Q: The target is acetolactate synthase from Desulfobulbus, possibly just one domain of it: MNTAILRLTVNNHPGVMLQICGLFARRAFNLEGIFCNAIDQGATSCIWLTVDETDKLEQVIKQLAKLEDVLAIEERDDARARIQEMEALMARIA

The starting binder is an antibody Fv: VH: QITLKESGPTLVKPTQTLTLTCTFSGFSFKYYLVADSWIRQPPGKALEWLASIDSFGDTTNNPSLKSRLTVTKDTSKNQVVLTMTNMDPVDTATYYCARSPERGEARGAFRIWGQGTLVTVSS VL: DIQMTQSPSSLSTSVGDRVTITCRASQDISKYLAWYQQKPGKAPKLLIYAASNLQSGVASRFSGSGSGTDFTFTISSLQPEDVATYFCQQGYDDPYTFGQGTKLEIK

This is the structural model for those sequences.
Amino acid sequence: MNTAILRLTVNNHPGVMLQICGLFARRAFNLEGIFCNAIDQGATSCIWLTVDETDKLEQVIKQLAKLEDVLAIEERDDARARIQEMEALMARIA
Amino acid sequence: QITLKESGPTLVKPTQTLTLTCTFSGFSFKYYLVADSWIRQPPGKALEWLASIDSFGDTTNNPSLKSRLTVTKDTSKNQVVLTMTNMDPVDTATYYCARSPERGEARGAFRIWGQGTLVTVSS
Amino acid sequence: DIQMTQSPSSLSTSVGDRVTITCRASQDISKYLAWYQQKPGKAPKLLIYAASNLQSGVASRFSGSGSGTDFTFTISSLQPEDVATYFCQQGYDDPYTFGQGTKLEIK
Repeated sequence: MNTAILRLTVNNHPGVMLQICGLFARRAFNLEGIFCNAIDQGATSCIWLTVDETDKLEQVIKQLAKLEDVLAIEERDDARARIQEMEALMARIA
Repeated sequence: QITLKESGPTLVKPTQTLTLTCTFSGFSFKYYLVADSWIRQPPGKALEWLASIDSFGDTTNNPSLKSRLTVTKDTSKNQVVLTMTNMDPVDTATYYCARSPERGEARGAFRIWGQGTLVTVSS
Repeated sequence: DIQMTQSPSSLSTSVGDRVTITCRASQDISKYLAWYQQKPGKAPKLLIYAASNLQSGVASRFSGSGSGTDFTFTISSLQPEDVATYFCQQGYDDPYTFGQGTKLEIK
């Protein structure tokens, strides 16, 4: 597989998405996809990342872990099919 | 669902080194920003935290025991290993491994515990 | 080290009664206080984290309150299956420390 699926749990603060996207831009990590949804009654958000830089995955995870608002990071290859279905659905509703 | 199981000897002689292994099973994938800890409970006494290791291999030991304790992690085997030197009869206890979040409201709370293993130190 | 002083050390009461257990920290630990239930021969089970948050799957008769140094654990209506030892634990700073426990019995 040339992509990795990460699930983040983050504090639901206005700047958290900017920090995550800025990290990928500053480090030249390729971000193929992102899905974000509030959980825990809006106190936190669940963020799914599809990362195209699997040979740099350890570096990506270490950099994400440095962000204060990131509470948990999971490698979730088990969710790949579900993520691909969401991507296909979004393409169809356009 | 993650489960933890302690394994190792149940009887150790004084001055010997104890090695205990915590094996993780049932986890769907790697978790980060969690800490894995060793905690012991002498018979009829309070729990005592011994040491922790985080997702990146950094360790923290209870200062009262730090020279006796080593915690290592083998991610290829899903194992965390405690080594405790110079065992004494006062170290007789049930030894647990447990997992806690490192961040958020639940930080430092042990959500997942192994079943425990009783280690008796006697001649 | 942060000392956790738990009171009472034992308690005997009747089914249906309200049970209150207290825990005092020797220093301010904010809200990072957990409560555990432990039955003989079993590992502790987390009931409450962050002083007042009920762990998933735990019965609603269990509750907690407090912040800083003074914390309270309550069982609103004691059930026969609640016979156990209960511990508080601070997760604020290492070394993480536990109370000595409260042995709860039904008379």

Where do they meet?

A: At a target strand spanning Leu71 to Glu75, the neighbouring helix bearing Ile61, Lys62 and Ala65, and the loop between them. Heavy CDR1 pairs with the strand's backbone, heavy CDR2 rests on the helix, and heavy CDR3 reaches the loop. Numbering is sequential along each chain. Every structure and binding effect here is computed by a prediction model, not measured.

Q: What does heavy Y32I/R103Y do?

A: Heavy Tyr32 lies against target Ile61 and hydrogen-bonds to Glu75 and the Ile73 backbone. Heavy Arg103 bonds to the backbone of target Ala65, Leu67 and Val70 and leans on Leu71. Predicted affinity falls sharply, and no reliable pose emerges. Lost side-chain hydrogen bonds at either position could be responsible.

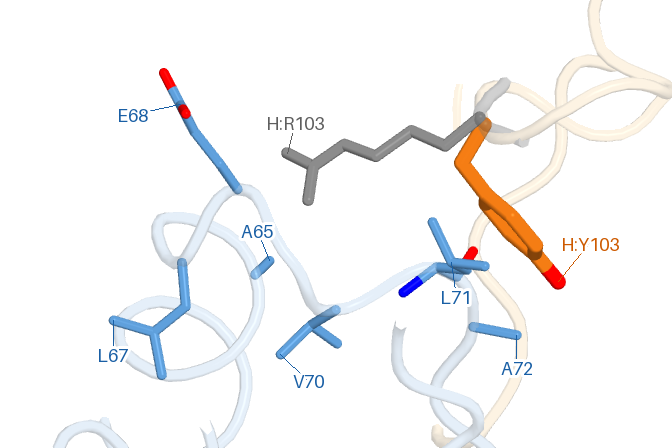
Heavy R103Y is laid onto the earlier pose near target Ala65, Leu67 and Val70, with the old side chain gray, the new one orange and target residues blue. These views use one predicted model apiece and draw its polar contacts as dashes; a bond that most other predictions lack is treated as absent in the text.

Q: And heavy F29G/L33I/R103V?

A: Heavy Phe29 touches target Arg76 and Asp78, heavy Leu33 nestles against target Ala65 and Val70 through Ile73, and heavy Arg103 holds the loop. This design comes out far behind in the prediction, its placement uncertain. Glycine removes a packing surface and valine's side chain cannot hydrogen-bond, both plausible costs.

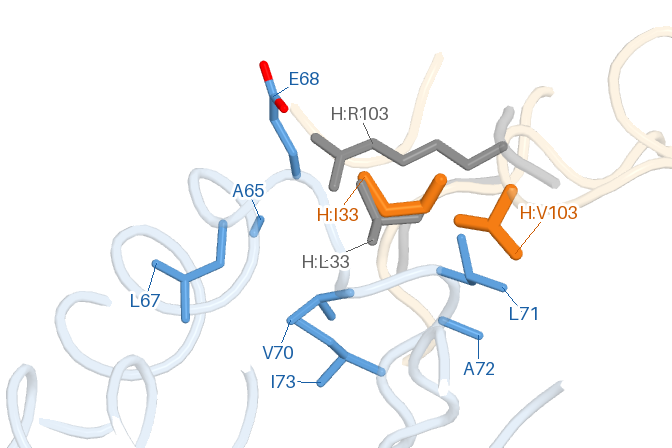
Heavy R103V and L33I are overlaid on the earlier pose beside target Ala65 and Val70 through Ile73.

Q: What about heavy F29Y/Y32F/F56W?

A: Heavy Phe29 meets target Arg76, heavy Tyr32 bonds to target Glu75, and heavy Phe56 covers target Lys62 and Ala65. The design is expected to be a much weaker binder, with no dependable pose. Aromatic character alone seems insufficient, whether the missing hydroxyl or the added bulk is to blame.

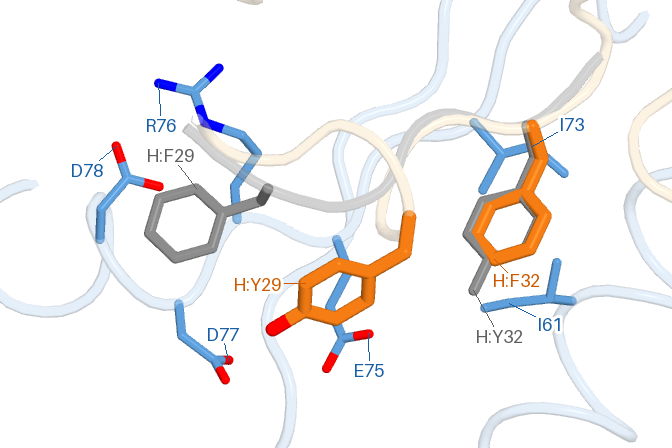
Heavy Y32F and F29Y appear with target Ile61, Glu75, Arg76 and Asp78.

Q: How does heavy Y31D/Y32W fare?

A: Heavy Tyr31 rests on target Glu74, and heavy Tyr32 spans target Ile61, Ile73 and Glu75. Predicted affinity rises, making this the incumbent. Heavy Trp32 keeps the hydrogen bonds to target Ile73 and Glu75 and extends to Glu58, while heavy Phe29 shifts from target Asp78 to Glu74. Heavy Asp31 puts a like charge near target Glu74, so the likelier contributor is tryptophan, a broader ring that still donates a hydrogen bond.

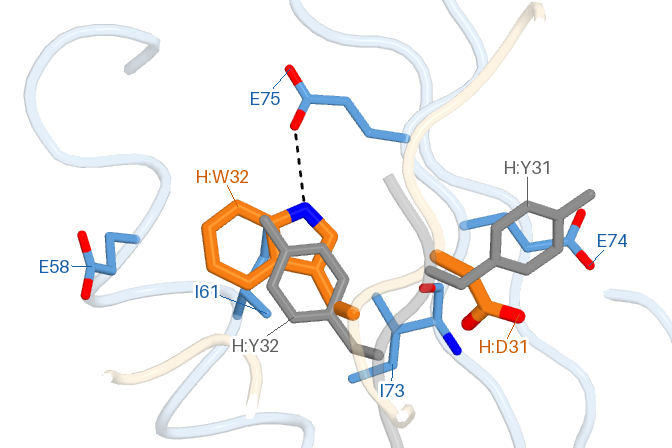
Heavy Y32W and Y31D are shown with target Glu58, Ile61 and Ile73 through Glu75.

Q: On that background, what does heavy S28K/K30L do?

A: Heavy Ser28 grazes target Asp78, and heavy Lys30 pairs backbone to backbone with target Glu75. Predicted affinity falls steeply, leaving no trustworthy pose. Leucine could make the same backbone bond, so the loss may involve removing a positive charge near the acidic strand.

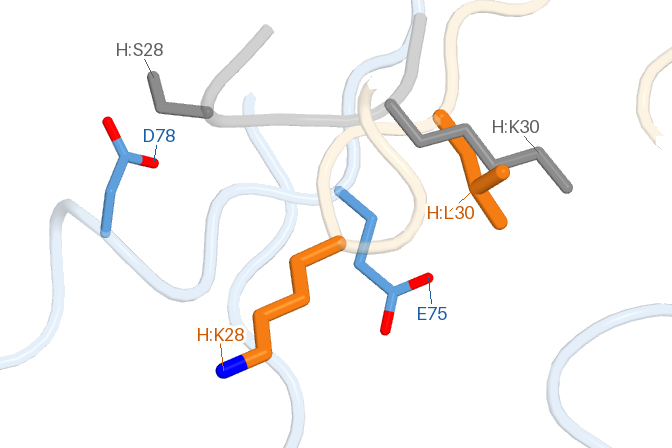
Heavy K30L and S28K are drawn with target Glu75 and Asp78.

Q: And heavy F29W/R103W?

A: In the incumbent, heavy Phe29 contacts target Glu74 and Arg76, and heavy Arg103 bonds to the backbone of target Ala65 and Val70. A far weaker binder is expected, and the model cannot place it reliably. Tryptophan may be too bulky at either spot.

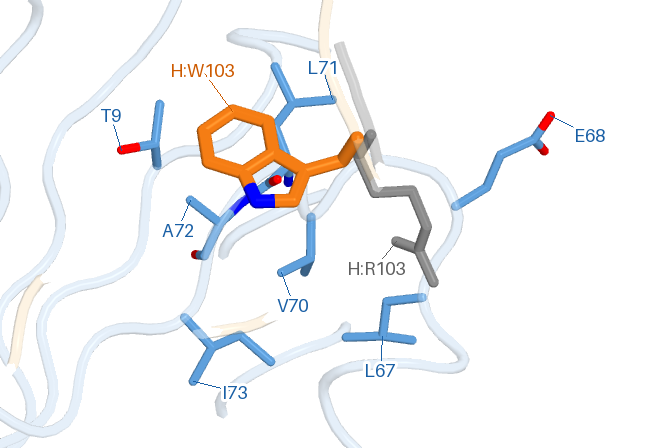
Heavy R103W is superimposed on the earlier pose near target Leu67, Val70 and Leu71.

Q: What happens with heavy K30H/R103Y?

A: Both original residues bond to target backbone, heavy Lys30 at the strand and heavy Arg103 at the loop. The design lands far behind in the prediction, without a settled pose. A rigid tyrosine probably cannot reach the loop's carbonyls as arginine does, though histidine may also contribute.

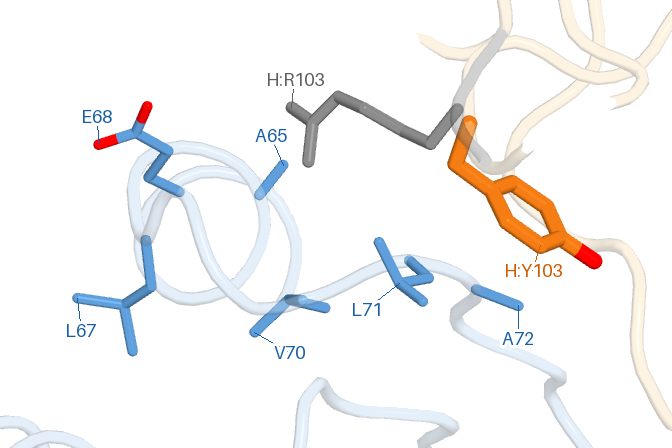
Heavy R103Y is set on the earlier pose beside target Ala65, Val70 and Leu71.

Q: And heavy F56Y/R103Y?

A: Heavy Phe56 sits on target Ile61, Lys62 and Ala65, with heavy Arg103 at the adjoining loop. Predicted affinity again falls heavily, and the pose is unresolved. Every design carrying heavy R103Y does this, which implicates it and leaves heavy F56Y hard to judge.

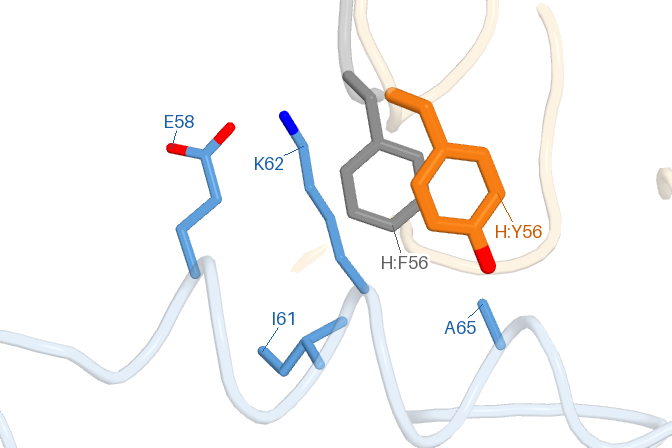
Heavy F56Y is shown with target Glu58, Ile61, Lys62 and Ala65.

Q: What about heavy F29K/G104L?

A: Heavy Phe29 lies across target Glu74 and Arg76, while heavy Gly104 only brushes target Leu71. This design comes out behind in the prediction. Heavy Leu104 gains packing against target Leu71 and Ala72, but heavy Lys29 sits beside the positive target Arg76. Repulsion and the lost ring may outweigh that gain.

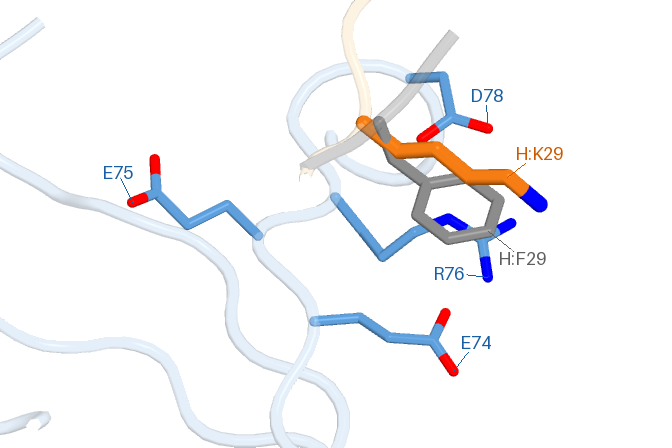
Heavy F29K appears near target Glu74 and Arg76.

Q: How about heavy R103K with light D93S?

A: Heavy Arg103 bonds to target Ala65 and Val70, and light Asp93 has no lasting target contact. The pair comes out ahead in the prediction and becomes the incumbent. Heavy Lys103 bonds to the backbone of target Ala65, Leu67 and Val70, still touching Leu71. Heavy Leu33 also regains target Ala65, and heavy Phe56 reaches target Glu58. Lysine's compact charged tip may suit the carbonyls at the helix end, though removing the light-chain acid could help too.

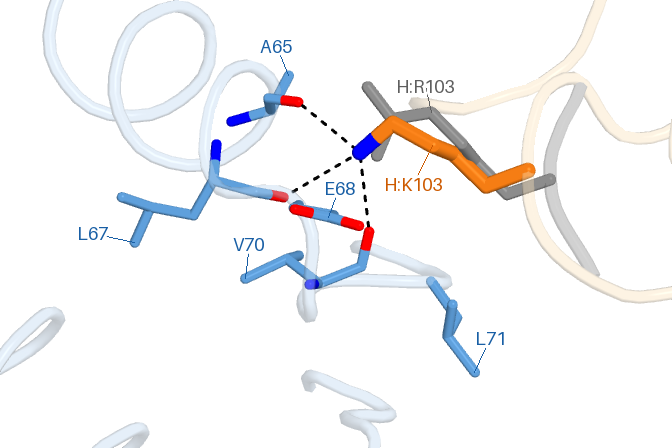
Heavy R103K is drawn with target Ala65, Leu67, Val70 and Leu71.

Q: From there, what does heavy S28K/S55K/E102Q do?

A: Heavy Ser28 skims target Asp78, while heavy Ser55 and Glu102 make no consistent contact. The design is expected to be a stronger binder and takes over as incumbent. Among the new residues, only heavy Lys55 reaches the target, faintly at Glu58, and heavy Leu33 loses target Val70. Contacts explain little here, but a more positive binder may complement the site's acids. Heavy S28K's presence also suggests that K30L drove their earlier joint loss.

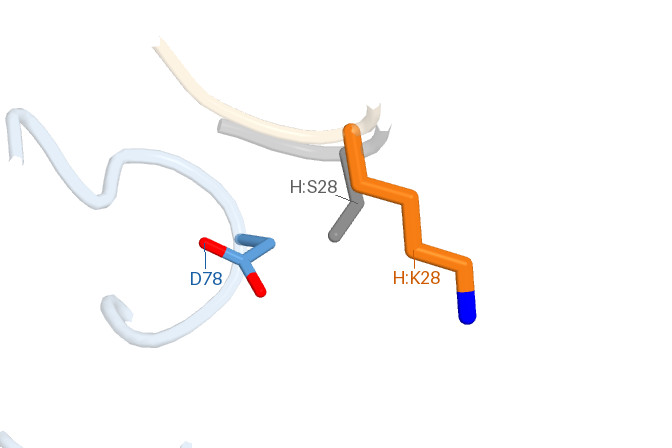
Heavy S28K is shown with target Asp78.

Q: And heavy F29H/D31Y?

A: Heavy Phe29 touches target Glu74 and Arg76, and heavy Asp31 is near the same glutamate. Predicted affinity falls a long way. Yet heavy His29 hydrogen-bonds to target Glu74, heavy Tyr31 packs against it, and neighbouring residues add contacts. The contacts do not account for this loss.

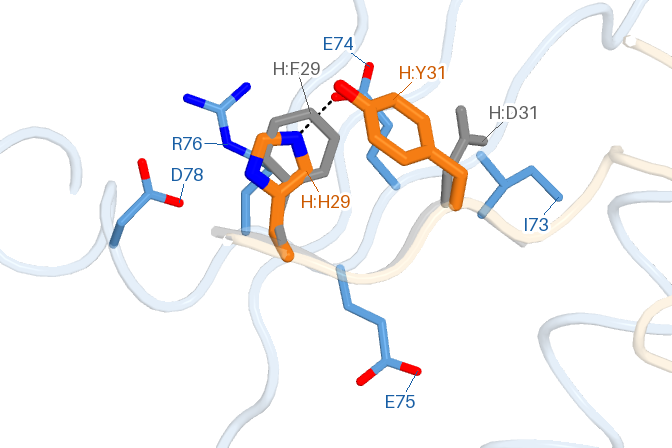
Heavy F29H and D31Y appear beside target Glu74, Glu75 and Arg76.

Q: What does heavy D54N/P101T change?

A: Neither heavy Asp54 nor heavy Pro101 steadily touches the target. Predicted affinity stays about level, and the incumbent remains. The replacements make no steady contact either, and removing an acid is apparently not always enough.

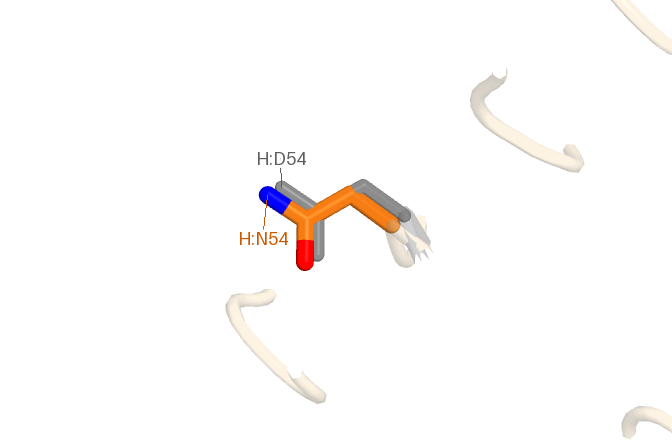
Heavy D54N is shown with no target residue close enough to draw.

Q: What about heavy L33Y/D58W?

A: Heavy Leu33 fits against target Ala65, Ala72 and Ile73, and heavy Asp58 forms a salt bridge with target Lys62. The prediction puts this design far behind, with no credible pose. Crowding between helix and strand, the lost salt bridge, or both could explain it.

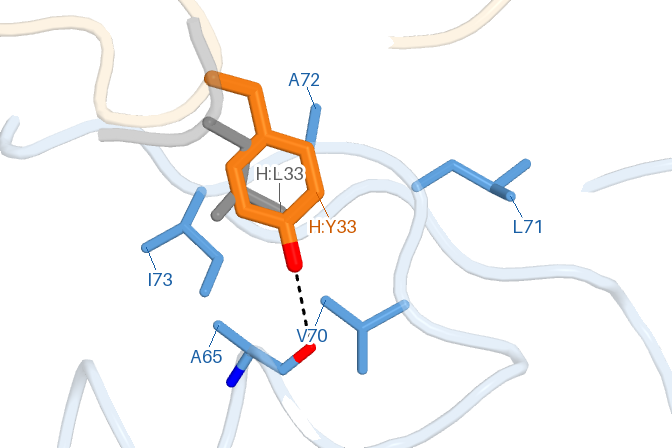
Heavy L33Y is drawn with target Ala65, Ala72 and Ile73.

Q: And heavy F29M/L33F?

A: Heavy Phe29 covers target Glu74 and Arg76, and heavy Leu33 meets target Ala65, Ala72 and Ile73. The expected result is a much weaker binder. Heavy Met29 keeps only target Arg76, while heavy Phe33 adds target Val70 and Leu71. The new ring may fit poorly despite touching more, or the lost ring may matter most.

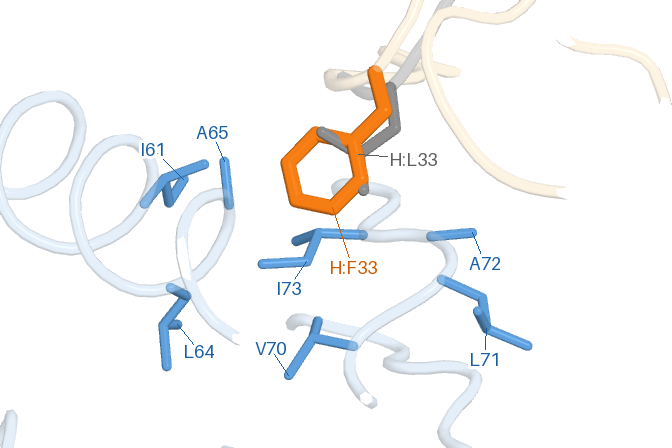
Heavy L33F appears with target Ala65 and Val70 through Ile73.

Q: Which design is best overall?

A: The one with heavy S28K/Y31D/Y32W/S55K/E102Q/R103K and light D93S. Its predicted affinity is far above the start's, and its interface is modelled confidently. Its sequence is: VH: QITLKESGPTLVKPTQTLTLTCTFSGFKFKDWLVADSWIRQPPGKALEWLASIDKFGDTTNNPSLKSRLTVTKDTSKNQVVLTMTNMDPVDTATYYCARSPQKGEARGAFRIWGQGTLVTVSS VL: DIQMTQSPSSLSTSVGDRVTITCRASQDISKYLAWYQQKPGKAPKLLIYAASNLQSGVASRFSGSGSGTDFTFTISSLQPEDVATYFCQQGYSDPYTFGQGTKLEIK

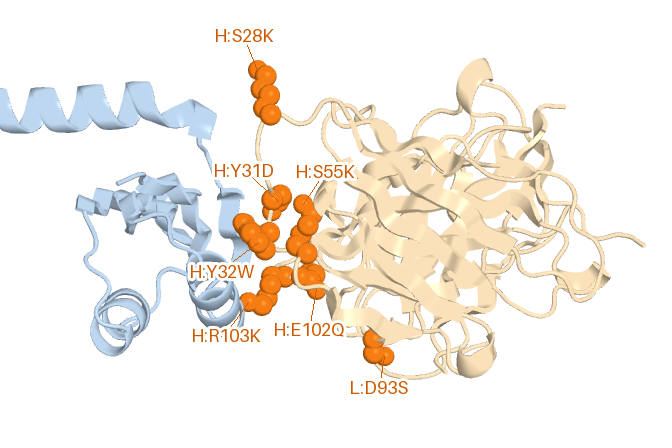
The whole final complex shows the target in pale blue, the binder in pale orange and side chains that differ from the start as orange spheres.

Q: What does this target want from a binder?

A: The predictions favor backbone pairing from heavy Lys30 and Trp32 to target Glu75 and Ile73, with a broad, hydrogen-bonding ring at heavy 32. They favor a flexible cation at heavy 103, lysine in the best design, facing the target loop's carbonyls. Around these sit heavy Phe29 over target Glu74 and Arg76, a medium-sized heavy Leu33 between helix and strand, heavy Phe56 on the helix, and heavy Asp58 opposite target Lys62. Extra positive charge at the rim may help, though heavy Asp31 is tolerated.

They disfavor designs with aromatics or valine at heavy 103, aromatics at heavy 33, or replacements for heavy Phe29 or Lys30, and extra contacts do not ensure higher predicted affinity. Because the substitutions always come in groups, each positional preference remains an inference.